User: A site on a Bacillaceae tail assembly chaperone mixes greasy helical surface with charged and polar side chains. How does a 73-residue minibinder cover the first while accommodating the second?

The target is: MNIIDLDLLVSEPIQFKIGGEVFETPSSPSTQLVLQMVAIENKVKKAKNAEEQIHLLAEMVSLLLSQGERKVTIDEVLEKFSPVQMKKVVEVYQQKMTEINTNPN

The starting binder is: MTSQELFRRTNAIAEELERTGDAREARRKLRALLDAHPFNGDEPEQAPIYIQARLFLISYDLVQLEQEERAEQ

A model of the two together, with the target as the first chain:
């Protein structure tokens, strides 16, 4: 039985609440994000310490949160998110991609 | 490569990781797979599969470096 789930066509954005402020990103990723992530992946391979890695993590979060209407800069992420919160954003987004990939309908 | 085959191969690596616990080997296999089959912009439906895989690779490297710094303390 093939069911067309119209709710998947109008998926709710993923929302993150930090310090009383809400950041959101579409749950349907762009192809541009894939290309941007390759660039980050290459930079992570060259990083030599945790401070460089934290900046790259913040860059990744900035890209994830900037897919919607709001542009979130790397500096804004470093100011408003702790490293643990940054990792949680990435983890949640990764889990959402897994859900899309394992349950296409 | 089709999206279905790409998902199958990336999922097989993830299932092996769960069985063995060998994240280093999973990273190696996954990077090799993606290098051999770079993202094709003509098939946007593959984007979530590539994003999931790239996030795993990035997250692994970030965790590995953090653990190395803690060991120096």
């Amino acid at each position: 039985m093939n069911i067309i789930d119209l709710d998947l066509l109008v998926s709710e954005p993923i929302q993150f609440k930090i310090g009383g402020e809400v950041f959101e990103t579409p749950s349907s990723p762009s192809t541009q994000l894939v290309l941007q992530m390759v660039a980050i992946e290459n930079k992570v391979k060259k990083a030599k310490n945790a401070e460089e890695q934290i900046h790259l993590l913040a860059e990744m979060v900035s890209l994830l949160l900037s897919q919607g209407e709001r542009k979130v800069t790397i500096d804004e992420v470093l100011e408003k998110f702790s490293p643990v919160q940054m990792k949680k954003v990435v983890e949640v987004y990764q889990q959402k991609m897994t859900e899309i990939n394992t349950n296409p309908n | 490569m089709t999206s279905q085959e790409l998902f199958r191969r990336t999922n097989a690596i993830a299932e092996e990781l769960e069985r063995t616990g060998d994240a280093r080997e999973a990273r190696r296999k996954l990077r090799a797979l993606l290098d051999a089959h770079p993202f094709n912009g003509d098939e946007p439906e593959q984007a979530p599969i590539y994003i999931q895989a790239r996030l795993f690779l990035i997250s692994y490297d970030l965790v590995q470096l953090e653990q190395e710094e803690r060991a120096e303390q």

Advisor: Comparing each variant with the parent sequence, meaning the best design so far, shows which side chains suit where. Every structure and outcome here is a computed view of the interface, not a measurement.

User: With L62→I, does the binder hold onto the target any differently?

Advisor: Not really; the predicted hold is about the same. In the binder's third helix, either isomer lies against target Q53 and L57. Isoleucine gives up target V44 but adds a backbone hydrogen bond with Q53, perhaps an even trade. L62 stays.

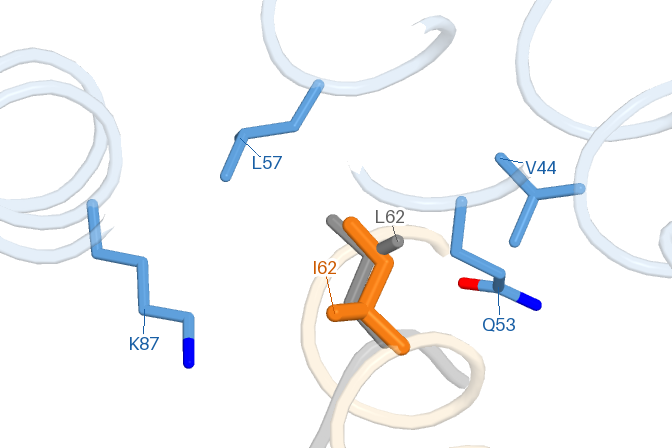
L62→I is shown with the old side chain gray, the new one orange, and target V44, Q53, L57 and K87 blue. Here and below, any dashes link polar atoms that lie close in one sampled model; the text counts only contacts that most of the models share.

User: Does L57→F make it bind better?

Advisor: No, it is predicted to bind worse. Binder L57, also in helix 3, rests on target E41. With phenylalanine the binder cannot be placed reliably, so crowding by the ring is only a guess.

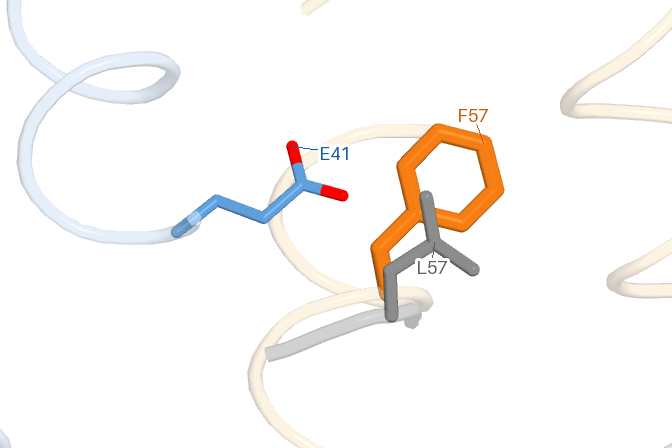
L57→F is shown beside target E41.

User: Is binding lower or higher after P48→E?

Advisor: Lower, as modelled. P48, early in helix 3, contacts target P29 and I100 and makes a backbone hydrogen bond to N101. The variant has no dependable placement; a charge may suit those nonpolar neighbours poorly.

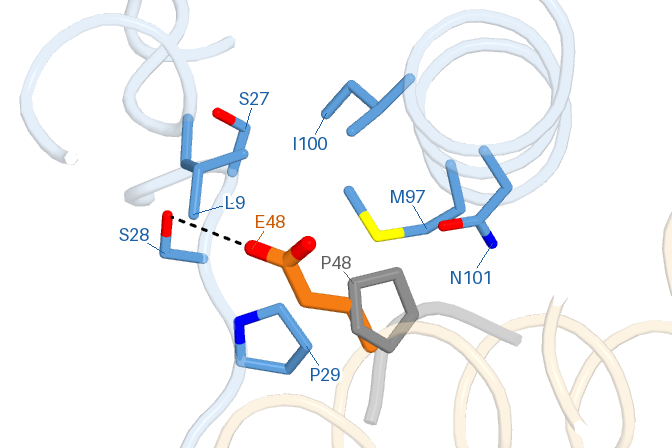
P48→E is shown near target P29, M97, I100 and N101.

User: Does G41→P + R54→L weaken or strengthen the grip?

Advisor: It strengthens the predicted grip, and this becomes the parent sequence. In helix 3, L54 trades arginine's salt bridge with target E41 for simple packing and still covers target M37 and V38, which plausibly prefer a greasy partner. Binder P41 grazes target T31, where glycine had no steady contact, and may stiffen its loop. Neither swap can be credited separately.

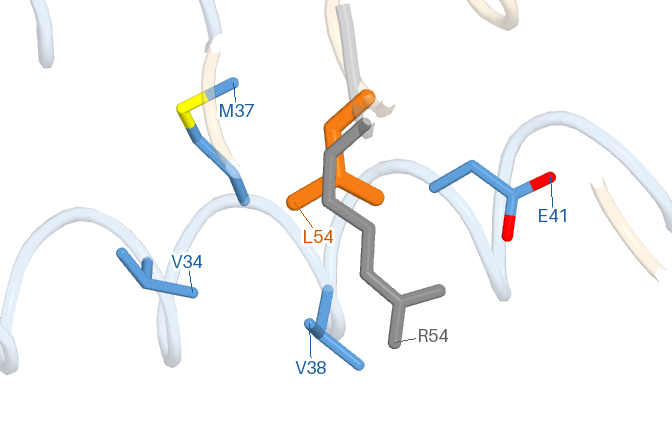
R54→L is shown with target V34, M37, V38 and E41.

User: How does E66→D rank against the parent sequence?

Advisor: Level with it in predicted binding. Either acid at this helix 3 position pairs with target K87, so the shorter reach seems sufficient. E66 stays.

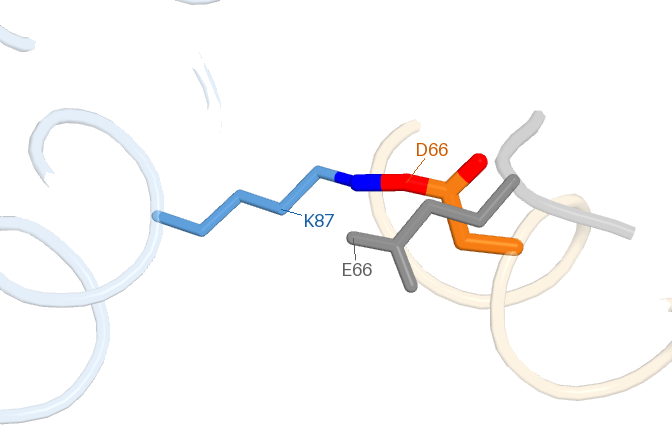
E66→D is shown beside target K87.

User: If we swap in R31→Q + L55→K, does the hold change?

Advisor: Yes, the modelled hold is far weaker. In helix 2, Q31 loses arginine's salt bridge to target E41. In helix 3, K55 keeps leucine's target neighbours M37, Y93 and Q94, but brings a charge into a largely nonpolar spot. Binder P48 also loses its hydrogen bond to target N101. Burying lysine is a likely cost, though the pair does not isolate it.

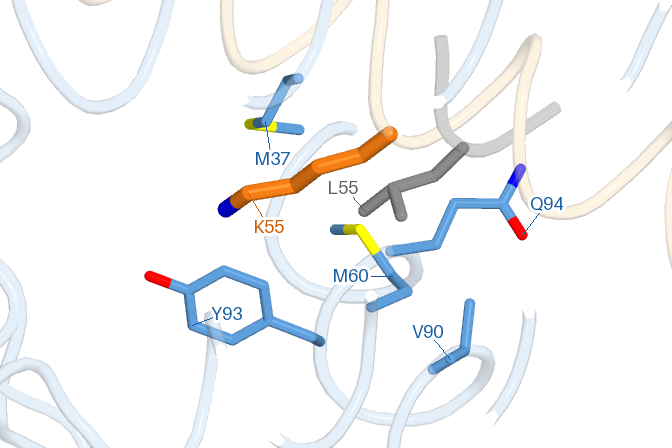
L55→K is shown among target M37, M60, V90, Y93 and Q94.

User: Does F7→N + L54→K + L62→Y improve binding?

Advisor: No, predicted binding is far worse. In the parent sequence, F7 in helix 1 meets target N101 and T102, L54 meets target M37, V38 and E41, and L62 meets target L57. The variant yields no trustworthy arrangement, so contacts cannot single out a cause.

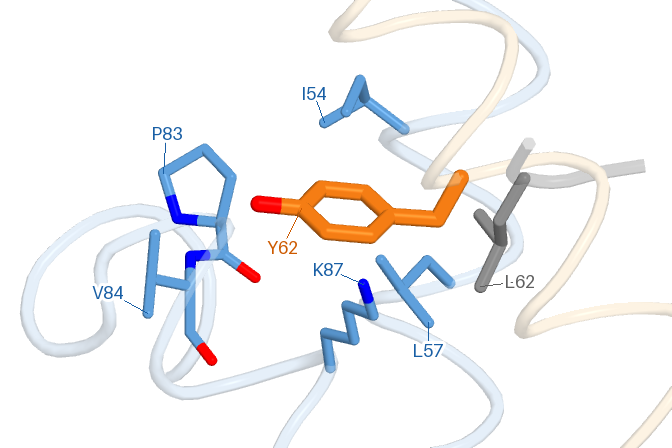
L62→Y is shown near target I54, L57, V84 and K87.

User: Is binding lower or higher after I58→L?

Advisor: Neither; it is computed to be essentially the same. In helix 3, I58 touches target M60, and leucine also reaches target L57 and V90. The wider contact brings no clear benefit, so I58 stays.

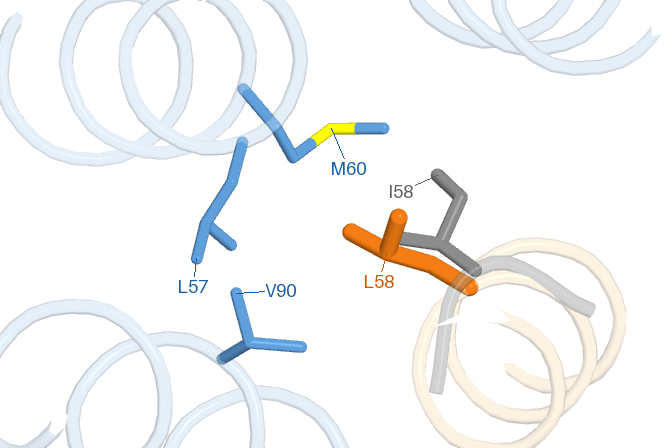
I58→L is shown with target L57, M60 and V90.

User: Does L57→K weaken or strengthen the binder's grip?

Advisor: Neither; the expected grip is essentially unchanged. Lysine forms a salt bridge with target E41, where leucine simply rests against it. The cost of pulling water off both charges may cancel their attraction. The swap is not kept.

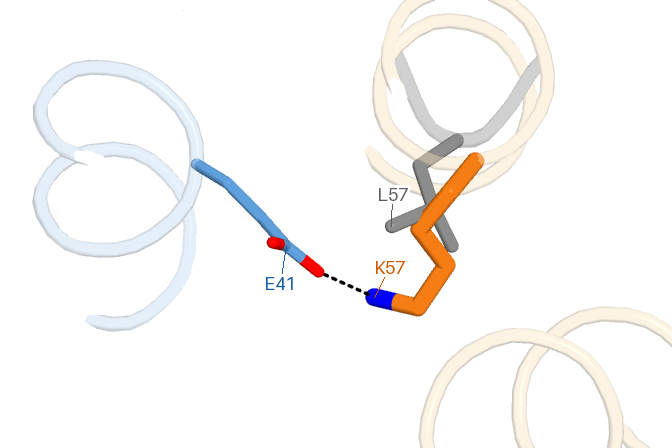
L57→K is shown beside target E41.

User: Where does F7→T + F39→S + I51→M rank?

Advisor: Above the parent sequence in the predictions, so all three swaps carry forward. In helix 3, M51 occupies the same hydrophobic pocket as isoleucine, formed by target P29, L33, V34, M37, Y93 and M97. T7 only skims target N101, and in the loop S39 brushes target V34 and L35, whereas F39 leaned on T31 and V34. Binder N11 gains a hydrogen bond to the backbone of target N101. This variant alone cannot say which swap helps.

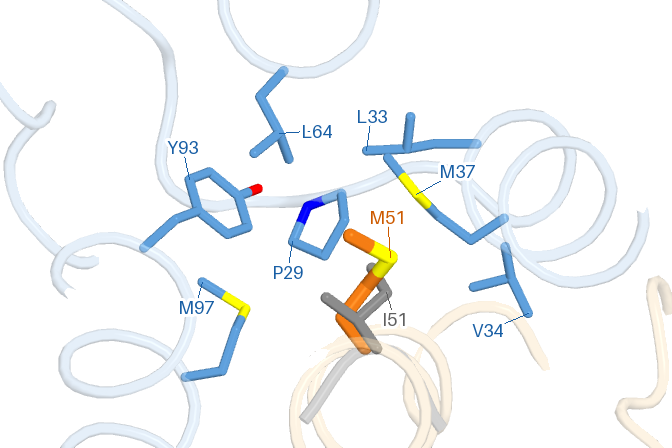
I51→M is shown among target P29, L33, V34, M37, Y93 and M97.

User: With M51→I alone, does the binder hold on any differently?

Advisor: Yes, it loses much of its predicted hold, which isolates methionine as important. The pocket neighbours are unchanged, so they do not explain the gap; a flexible, unbranched chain may simply fit better. With isoleucine, hydrogen bonds from binder N11 to target N101 and from binder Q52 to target Q94 also disappear. M51 stays.

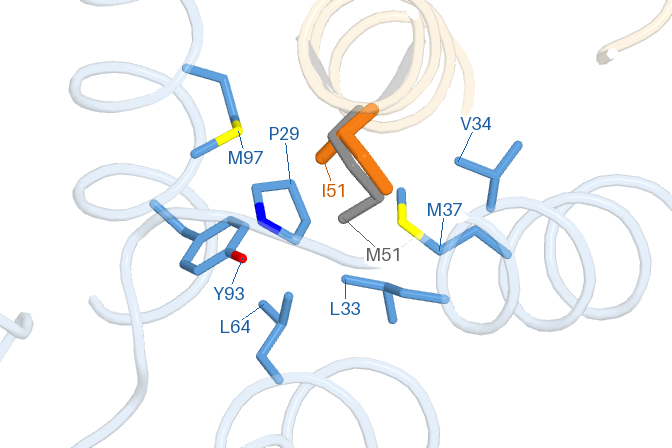
M51→I is shown among target P29, L33, V34, M37, Y93 and M97.

User: Does L57→I make the binder bind better?

Advisor: Yes, predicted binding goes up, and I57 joins the parent sequence. Leucine by now only grazes target E41, while isoleucine settles against it, as does binder R31. The isomers are similarly greasy, so shape is the likely difference.

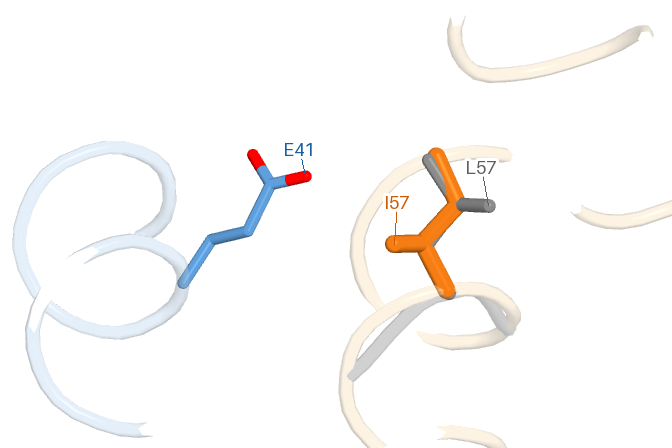
L57→I is shown beside target E41.

User: Is binding lower or higher after A47→R + D61→I?

Advisor: Far lower, by prediction. Both sit in helix 3, where A47 tucks against target P29 and D61 just reaches target V44. Arginine may be too large for alanine's place, but without a reliable model of the complex, either swap could be responsible.

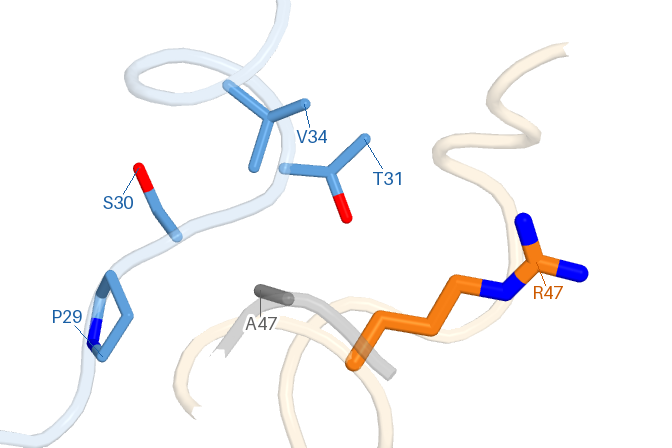
A47→R is laid onto the parent sequence's pose near target P29, S30, T31 and V34.

User: Does S39→F weaken or strengthen the grip?

Advisor: It strengthens the computed grip and is kept. Where serine hardly reaches the target, the restored ring covers its T31, V34 and L35, and binder P41 now meets L35 too. Burying this patch probably helps, which suggests the earlier variant carrying F39→S advanced despite that swap.

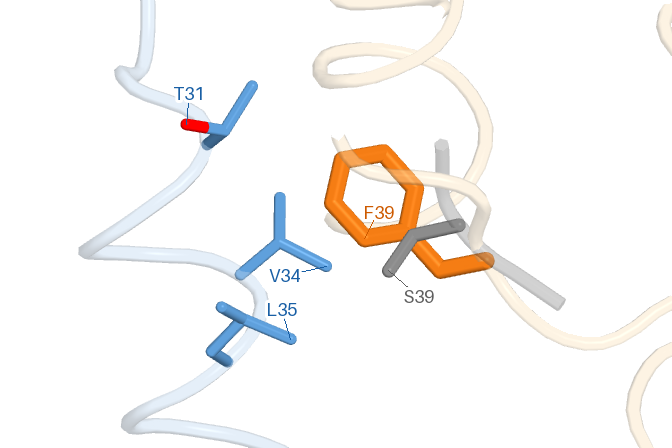
S39→F is shown with target T31, V34 and L35.

User: How does R31→N rank against the parent sequence?

Advisor: Level, as modelled. Asparagine loses the salt bridge to target E41 and only brushes target K45, but binder R27 picks up E41, possibly compensating. R31 stays.

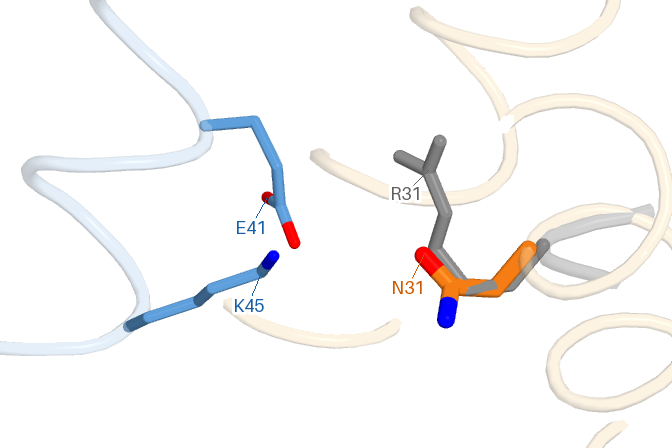
R31→N is shown with target E41 and K45.

User: If we swap in P41→V + I57→R + L65→R, does the hold change?

Advisor: Yes, the predicted hold is far weaker. V41 keeps proline's contact with target L35. R57 forms a salt bridge with target E41, while binder R31 loses its own. Late in helix 3, R65 exchanges leucine's packing on target Q53 for hydrogen bonds to the target backbone at V44, K45 and A47. Binder I58 also loses target M37. The new polar links may not repay the lost packing, but no swap is isolated.

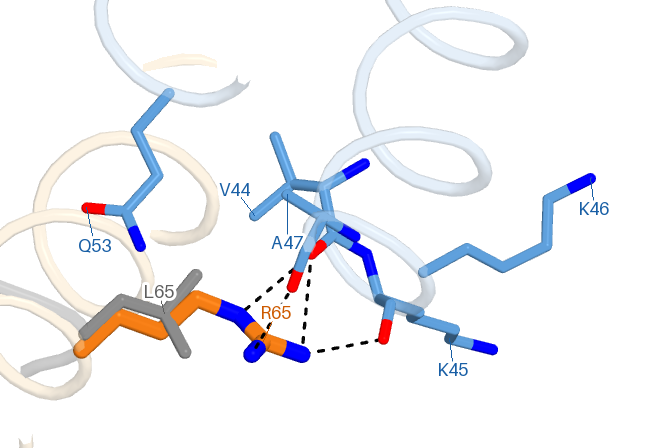
L65→R is shown near target V44, K45, A47 and Q53.

User: Does N11→S improve binding?

Advisor: No, expected binding stays about the same. In helix 1, N11 now only skims target N101 and T102, and serine skims just T102, so little seems at stake. N11 stays.

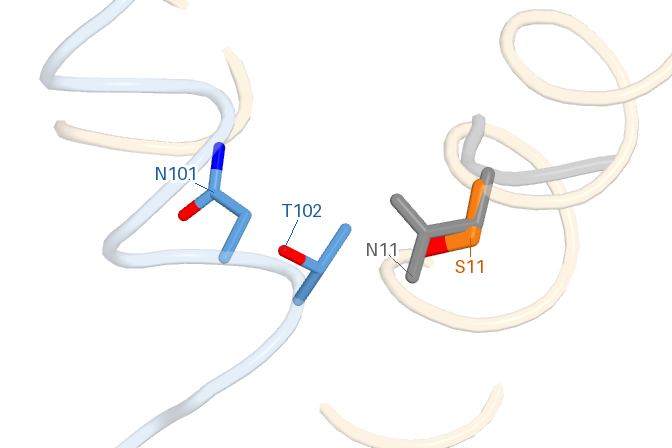
N11→S is shown with target N101 and T102.

User: Which design ranks highest overall?

Advisor: The one carrying F7→T + G41→P + I51→M + R54→L + L57→I. It is predicted to bind far better than the start, with a confidently modelled interface.

Its sequence is: MTSQELTRRTNAIAEELERTGDAREARRKLRALLDAHPFNPDEPEQAPIYMQALLFIISYDLVQLEQEERAEQ

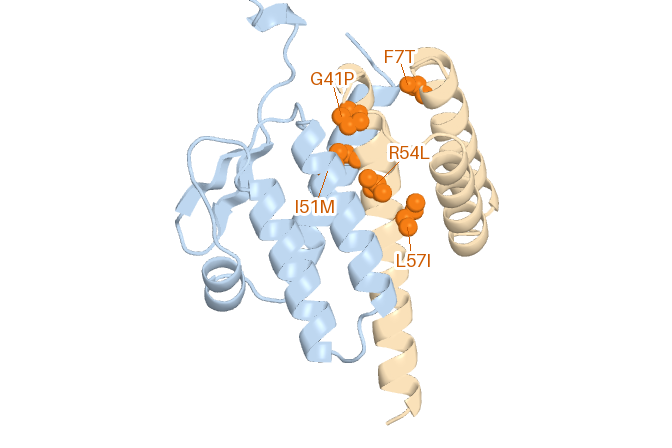
The final complex is shown with the target pale blue, the binder pale orange, and side chains that differ from the start as orange spheres.

User: What does this target want from a binder?

Advisor: The predictions favor a hydrophobic face on helix 3. The clearest preference is methionine over isoleucine at binder position 51, in the pocket lined by target L33, M37, Y93 and M97. Binder L54, L55 and I58 surround target M37, isoleucine at 57 lies against target E41, and a loop phenylalanine at 39 covers target T31, V34 and L35, with binder P41 alongside. Compact A47 and P48 meet target P29.

Polar contacts border this face: binder Q52 hydrogen-bonds to target T98 and N101, an acid at 66 pairs with target K87, and an arginine pairs with target E41. Binder positions 11, 58, 62 and 66 tolerate the conservative swaps tried.

The predictions disfavor phenylalanine at binder position 57 and glutamate at 48. They also caution against positive charges at 47, 54, 55 and 65, though that evidence comes only from combined swaps. An added salt bridge or hydrogen bond does not by itself promise better predicted binding.